# Fitting a nanobody to a methyltransferase-related protein

A surface that mixes nonpolar side chains, charged groups and exposed backbone asks a binder to cover the greasy parts without stranding the polar ones. Here that surface consists of helices and loops of the methylated-DNA-protein-cysteine methyltransferase related protein from Gammaproteobacteria.

Target sequence: MMASQEFTEKTWAVVASVPPGRVMAYGQVAKMAGFAGYARQVGAVLKAMPEETTLPWHRIVNASGGLSFPVGSEAYTRQRERLEREGVIFSANKIPKSLFWQPLF

Starting nanobody: QVQLQESGGGVVGPGGSLRLACAFSGRTSGLLAIAWFRQTPGEERDFVAAINLIDGSTSYGDFVEGRFTITRDNAKNTVNLQMNFLKPEDTADYYCAAVFLTRSGRIQLYWGQGTQVTVSS

Here is the predicted structure of the unmutated complex.
């Protein structure tokens, strides 16, 4: 399934709203965008973004609190360092649930 | 409903500057962020910039390359986009969008009418 314009725009808007020091799971991004169950498609939208963006895609992580890259890879290290500079703490290579952002109405 | 009014578009030569403004009024409960998008005819909207209204953090699309700055003027309920070193590729309709969190936990986007930016010699 290709992402619609509405889905892409809303995914960008959700991701742009995640504050530094917090993270959000791919599935929660999809749910907030109005497309529950579309976690993989969120990943596709973010992967398609050029590296030069400052949209904070690095704050989007797996529901487990893990990153989508292999531990020890350059990509893993870069994303982890960006998150750590923002105050995110890893325990056993996972981000604790307390750092997952839950926006309130 | 929130009401959005963009302004500040116009015609400028390459290397020039423009300052876009997005004035917002009306219902603001649940407002998370103001974003700017741009669109050329026949194409989808592309992400330009956003400012999180909760903590002031900002983000930019790849093509911005440090040339644009999004800021908030709380006294005037306005978000501004300062655009420097403009290139012909920046020619587009620029839209502001209000990002609202609804009671269901979903977001809703409200769009302004747009303001045209034309970069030509």
């Amino acid at each position: 399934m290709m992402a619609s314009q509405e889905f892409t725009e809303k995914t960008w808007a959700v991701v742009a709203s995640v504050p530094p020091g917090r993270v959000m799971a791919y599935g929660q991004v999809a749910k907030m965008a109005g497309f529950a169950g579309y976690a993989r498609q969120v990943g596709a939208v973010l992967k398609a973004m050029p590296e030069e963006t400052t949209l904070p895609w690095h704050r989007i992580v797996n529901a487990s609190g893990g990153l989508s890259f292999p531990v020890g890879s350059e990509a893993y290290t870069r994303q982890r360092e960006r998150l750590e500079r923002e105050g995110v703490i890893f325990s056993a290579n996972k981000i604790p649930k307390s750092l997952f952002w839950q926006p309130l109405f | 409903q929130v009401q959005l009014q963009e302004s500040g578009g116009g015609v400028v030569g390459p290397g020039g500057s423009l300052r876009l403004a997005c004035a917002f009024s009306g219902r603001t409960s649940g407002l998370l962020a103001i974003a700017w998008f741009r669109q050329t005819p026949g194409e989808e909207r592309d992400f330009v910039a956003a400012i999180n209204l909760i903590d002031g953090s900002t983000s930019y699309g790849d093509f911005v390359e440090g040339r644009f700055t999004i800021t908030r003027d709380n006294a005037k309920n306005t978000v501004n986009l300062q655009m420097n070193f403009l290139k012909p590729e920046d020619t587009a309709d620029y839209y502001c969008a209000a990002v609202f969190l609804t009671r269901s936990g979903r977001i809703q986007l409200y769009w302004g009418q747009g303001t045209q930016v034309t970069v030509s010699s």

All structures are predictions, and every effect on binding is computed from them rather than measured. Residues are numbered sequentially along each chain, not by an antibody scheme. Each variant is made from, and compared with, the incumbent, the best design so far.

## R103F and G105L

In the binder's CDR3, R103 rests on target F105, while G105 grazes target M32. Together the mutations bring a large predicted loss. F103 keeps its partner, and L105 only brushes target M32 and P103. The contacts leave the loss unexplained, though the loop may need glycine's flexibility.

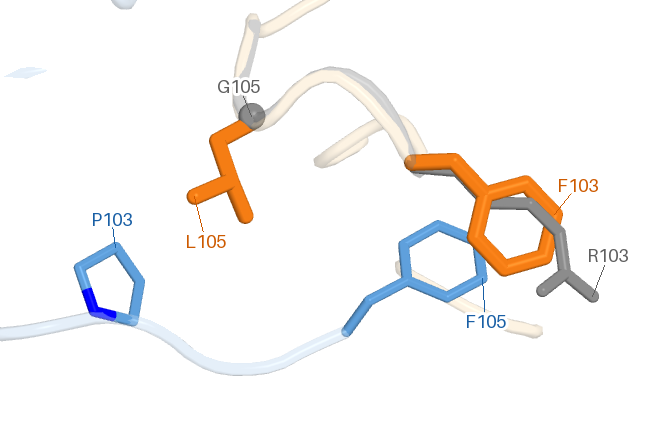
R103F and G105L near target P103 and F105, with old side chains gray, new ones orange and target residues blue. In every panel, a dashed line is a polar contact in that particular model; the text follows the consensus of the predictions, so the two can differ.

## I107V

CDR3 residue I107 lies against target K10, V14 and M32, sharing a backbone hydrogen bond with M32. Valine is predicted to be tolerated, and the incumbent stays. Packing on K10 disappears, but the other contacts survive and apparently suffice.

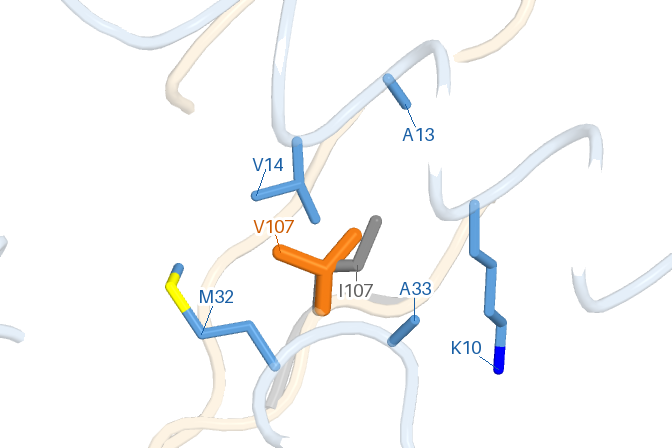
I107V among target K10, V14 and M32.

## R106E

Binder R106, in CDR3, sits against target G34. Reversing its charge is expected to help, and this variant becomes the incumbent. Glutamate makes the same contact, so the gain may reflect longer-range attraction to target lysines such as K31.

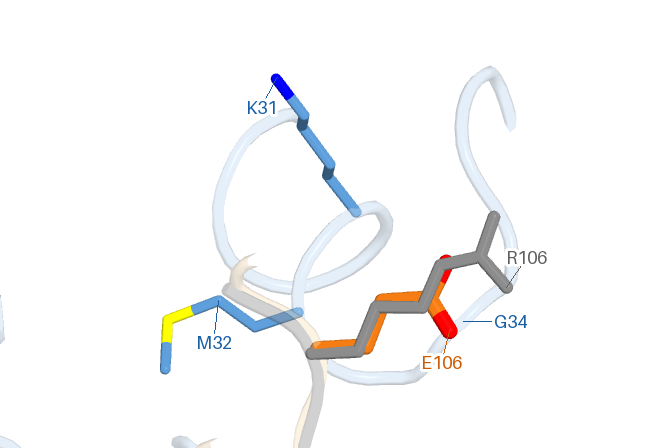
R106E beside target K31, M32 and G34.

## L32V

L32 in CDR1 leans on target S17. With valine, predicted binding is much weaker. The shorter side chain hardly reaches S17, and binder L101 loses target L104, suggesting that leucine also supports neighboring packing.

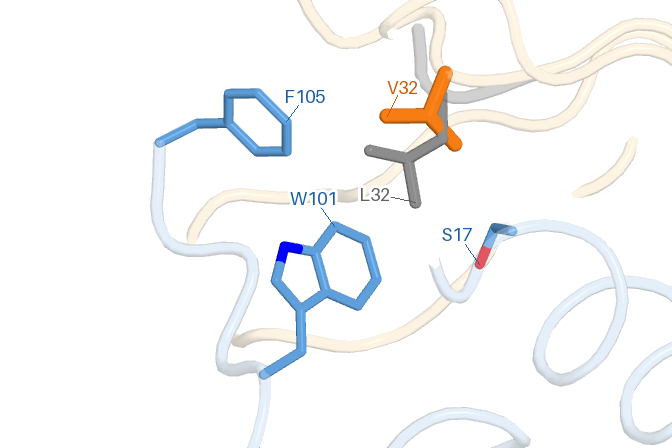
L32V near target S17, W101 and F105.

## L109I

CDR3 residue L109 spans target E9 and K10 on a helix. The isoleucine variant ranks lower. It retains only K10, perhaps because branching closer to the backbone draws its bulk away from E9.

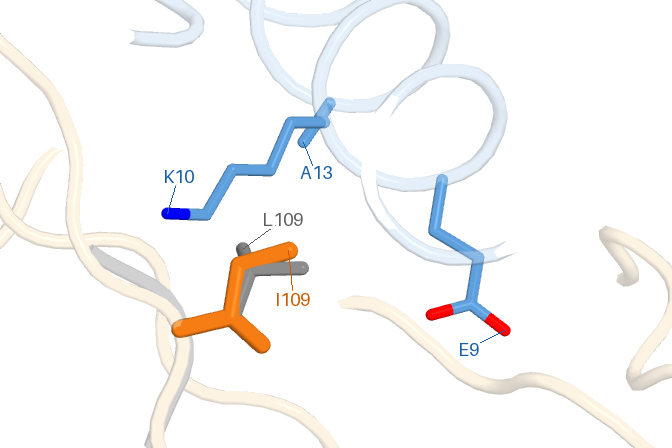
L109I against target E9, K10 and A13.

## N52R and I107V

N52 in CDR2 hydrogen-bonds to the backbone of target S17, and binder I107 contacts target K10, V14 and M32. The pair yields a predicted gain, and both mutations are carried forward.

R52 keeps the hydrogen bond and adds packing against target S17 and P19. Target K10 gains hydrogen bonds with binder Q108 and the V107 backbone, while binder S59 loosens from target L55. Since I107V alone makes little difference, arginine's longer reach is the likelier cause, although the two may cooperate.

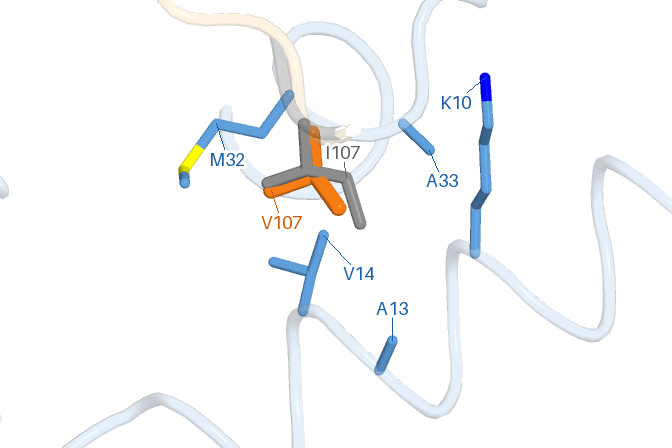
I107V with target K10, V14 and M32.

## S29R and Q108D

S29 in CDR1 has no lasting target contact, whereas Q108 in CDR3 hydrogen-bonds to target K10. Predicted binding hardly changes, so neither mutation is kept. R29 reaches target F105 and D108 forms a salt bridge with K10, but binder V107 loses its packing on target M32, possibly offsetting those additions.

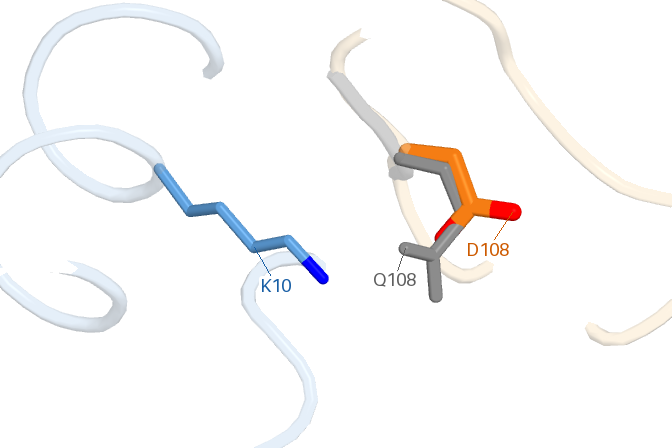
Q108D beside target K10.

## R52H and V99I

Binder R52 engages target S17 and P19, and V99 in CDR3 covers target A13. These mutations are expected to hurt. Both positions keep their partners, yet the nanobody shifts, gaining contacts with target S17, L55 and P103 while losing framework contacts with target Q5, E9 and W12. That exchange seems unfavorable, and either mutation could drive it.

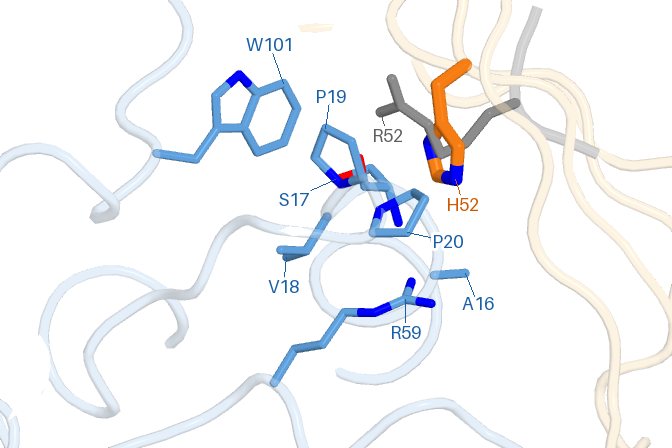
R52H near target S17, V18 and P19.

## R52Q and R103F

These binder arginines contact separate patches: R52 meets target S17 and P19, and R103 meets target F105. The variant ranks about level with the incumbent, which stays. Q52 rests on S17 and hydrogen-bonds to the target backbone at A16 and V18, plausibly substituting for arginine. F103 retains its partner, which casts suspicion on G105L in the earlier pairing.

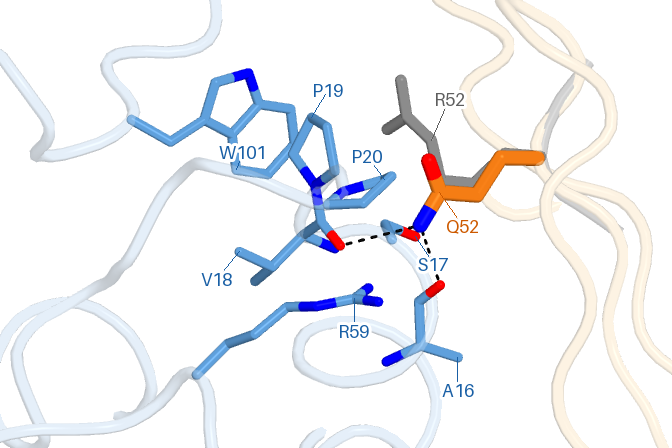
R52Q alongside target A16, S17 and V18.

## R27L and R52F

R27 in CDR1 makes no regular contact, while binder R52 bonds to the target backbone at S17. A large predicted loss follows, and the complex has no reliable modelled arrangement. Phenylalanine's side chain cannot donate that hydrogen bond, a possible cause, but R27L may contribute.

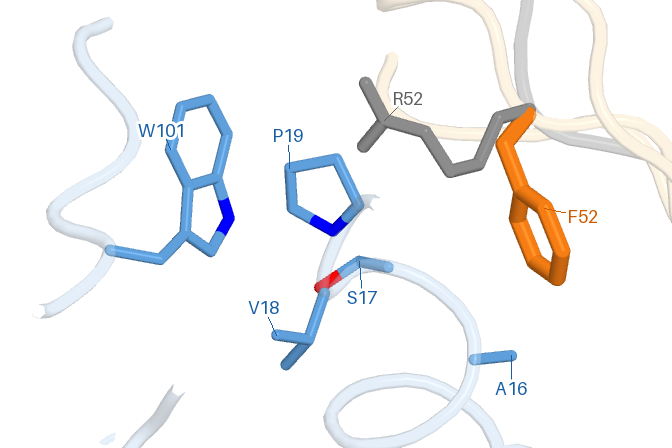
R52F near target S17, P19 and W101.

## S29W, S59R and T102D

Binder S29 lacks a steady partner, S59 in CDR2 skims target A16, T54, L55 and P56, and T102 in CDR3 grazes target F105. The combination is predicted to be severely damaging. No trustworthy binding geometry emerges. Arginine may crowd the space around serine, though the three effects cannot be separated.

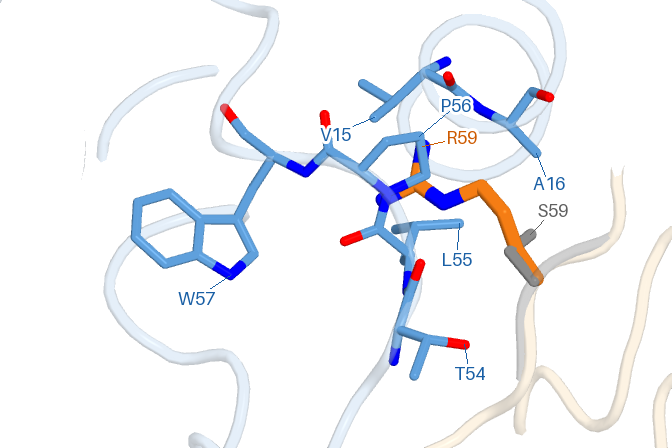
S59R, overlaid on the earlier design's pose, near target A16, T54, L55 and P56.

## S59A, E106R and L109P

Binder S59 lightly touches the patch around target L55, E106 meets target G34, and L109 covers target E9 and K10. This variant ranks far lower, and its placement is uncertain. Proline may distort CDR3, and E106R undoes an earlier gain, but no single mutation can be blamed.

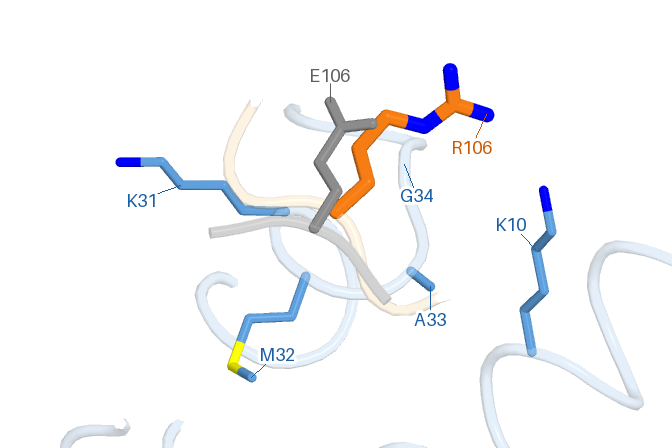
E106R near target K10, K31 and G34.

## Q108D

Binder Q108, hydrogen-bonded to target K10, now changes alone. The predicted effect is neutral, and glutamine stays. Aspartate forms a salt bridge with K10, whose benefit may be cancelled by the cost of stripping water from the charges.

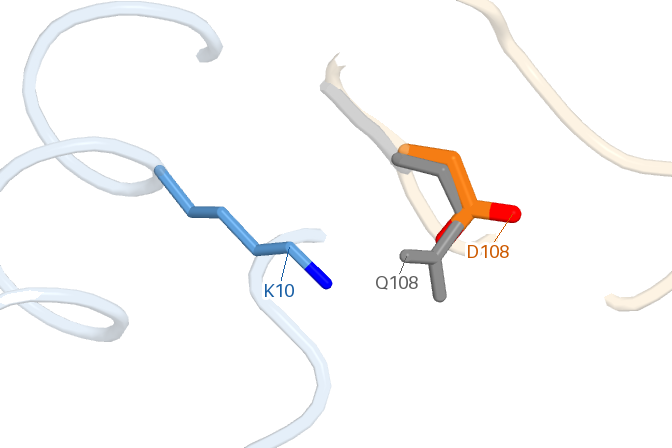
Q108D facing target K10.

## L109F

Binder L109, lying across target E9 and K10, becomes aromatic. Predicted binding is far weaker, with no dependable pose. Taken with the isoleucine result, this suggests that the helix surface selects for leucine's shape as well as its hydrophobicity.

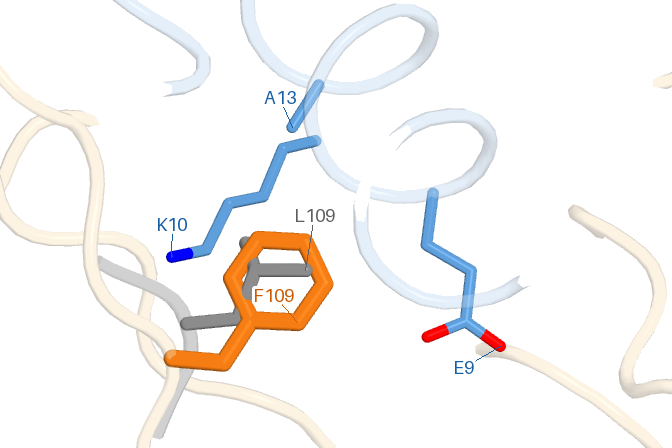
L109F beside target E9, K10 and A13.

## S59R and E106S

Binder S59 borders target A16 and T54 through P56, and binder E106 touches target G34. The pair is expected to hurt greatly. The nanobody cannot be confidently placed, as in the other variant containing S59R. Crowding is again plausible, but losing the negative charge at 106 may also matter.

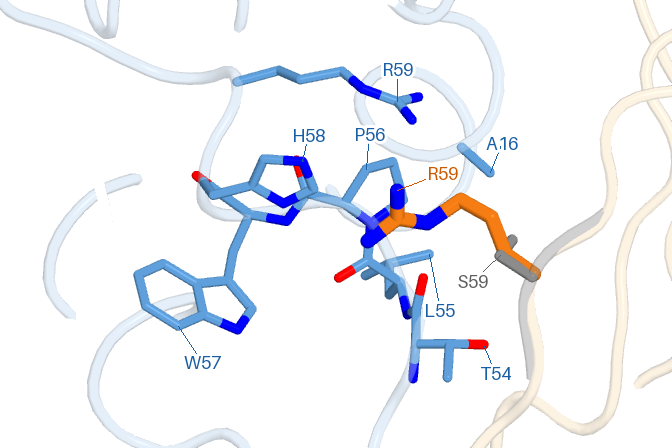
S59R, superimposed on the earlier design's pose, near target T54, L55, P56 and W57.

## I54E, D55G and F100V

I54 in CDR2 and F100 in CDR3 have no persistent target contacts, and D55 in CDR2 just brushes target P19 and P20. The trio is predicted to be advantageous and joins the incumbent. None of the new residues steadily touches the target, so contacts do not explain the gain. Altered loop conformations are one possibility.

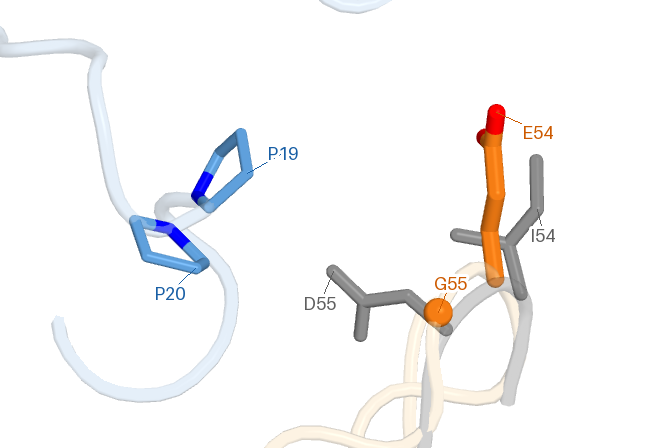
D55G and I54E near target P19 and P20.

## A33T and R103G

A33 in CDR1 grazes target S17, and binder R103 lies on target F105. The ranking is essentially unchanged, and the incumbent remains. T33 gains a hydrogen bond to S17, while G103 scarcely reaches F105 and binder F47 loses target A16. These changes may balance out.

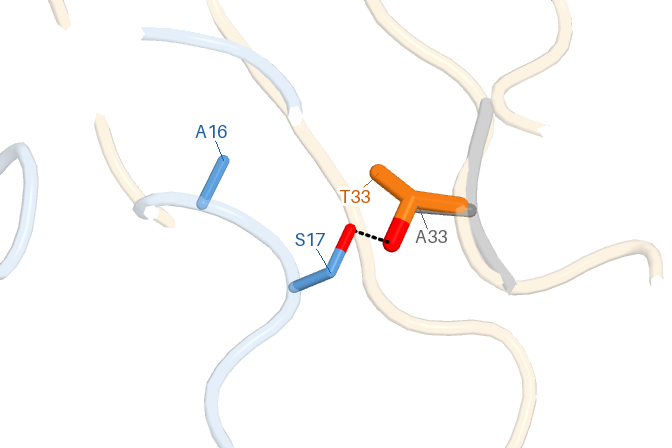
A33T next to target A16 and S17.

## R52M and S59Y

Binder R52 hydrogen-bonds to target S17 and rests on P19, while binder S59 skirts the patch around target L55. The result is a large predicted loss.

M52 contacts target A16 and S17 without the hydrogen bond. Y59 presses against target A16, T54, L55 and P56 and hydrogen-bonds to target R59. However, binder L32, F47 and S57 lose their packing on target S17, A16 and P20, respectively. The new contacts appear to come at their neighbors' expense.

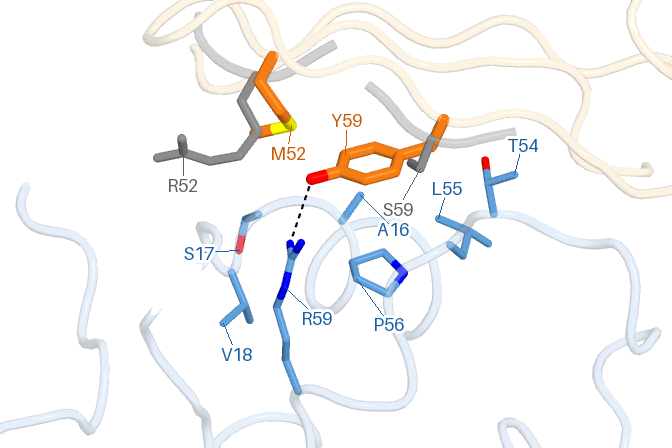
S59Y and R52M among target A16, S17, T54, L55, P56 and R59.

## The resulting design

The best design carries N52R, I54E, D55G, F100V, R106E and I107V. It ranks far higher than the starting nanobody, and its interface is predicted with confidence.

Final sequence: QVQLQESGGGVVGPGGSLRLACAFSGRTSGLLAIAWFRQTPGEERDFVAAIRLEGGSTSYGDFVEGRFTITRDNAKNTVNLQMNFLKPEDTADYYCAAVVLTRSGEVQLYWGQGTQVTVSS

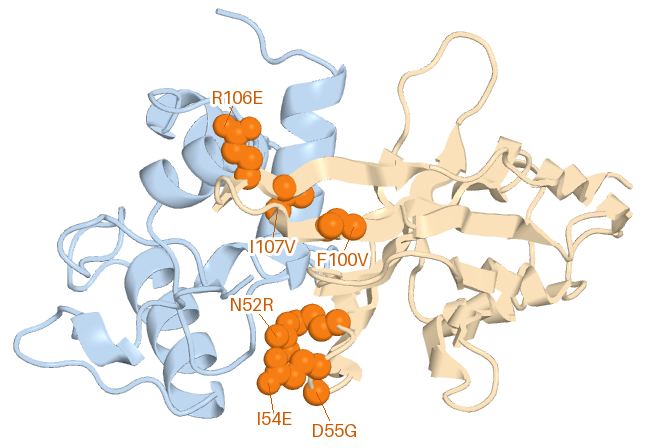
The final complex, with the target pale blue, the binder pale orange and mutated side chains as orange spheres.

## What this target wants from a binder

The predictions favor a broad interface shared by framework and loops. Binder F37 and F47 cover target W12, binder R45 forms a salt bridge with target E9, and the backbone of binder Y60 bonds to the target's T53 to L55 loop. These framework positions are never varied here, so their importance is inferred from structure.

In the binder's loops, the predictions favor leucine at 32 and 109, valine or isoleucine at 107, and glutamate over arginine at 106. Position 52 appears to suit a long, flexible hydrogen-bond donor, arginine or glutamine, that reaches the target backbone around S17. Binder positions 103 and 108 seem more permissive, and E54, G55 and V100 are supported only as a group.

The predictions argue against shortening binder L32 or reshaping L109. Less certainly, because the mutations come in combinations, they disfavor nonpolar side chains at binder position 52 and bulky ones at 59 or 105. Added contacts alone do not ensure a predicted gain, so each should be weighed against what the rest of the interface loses.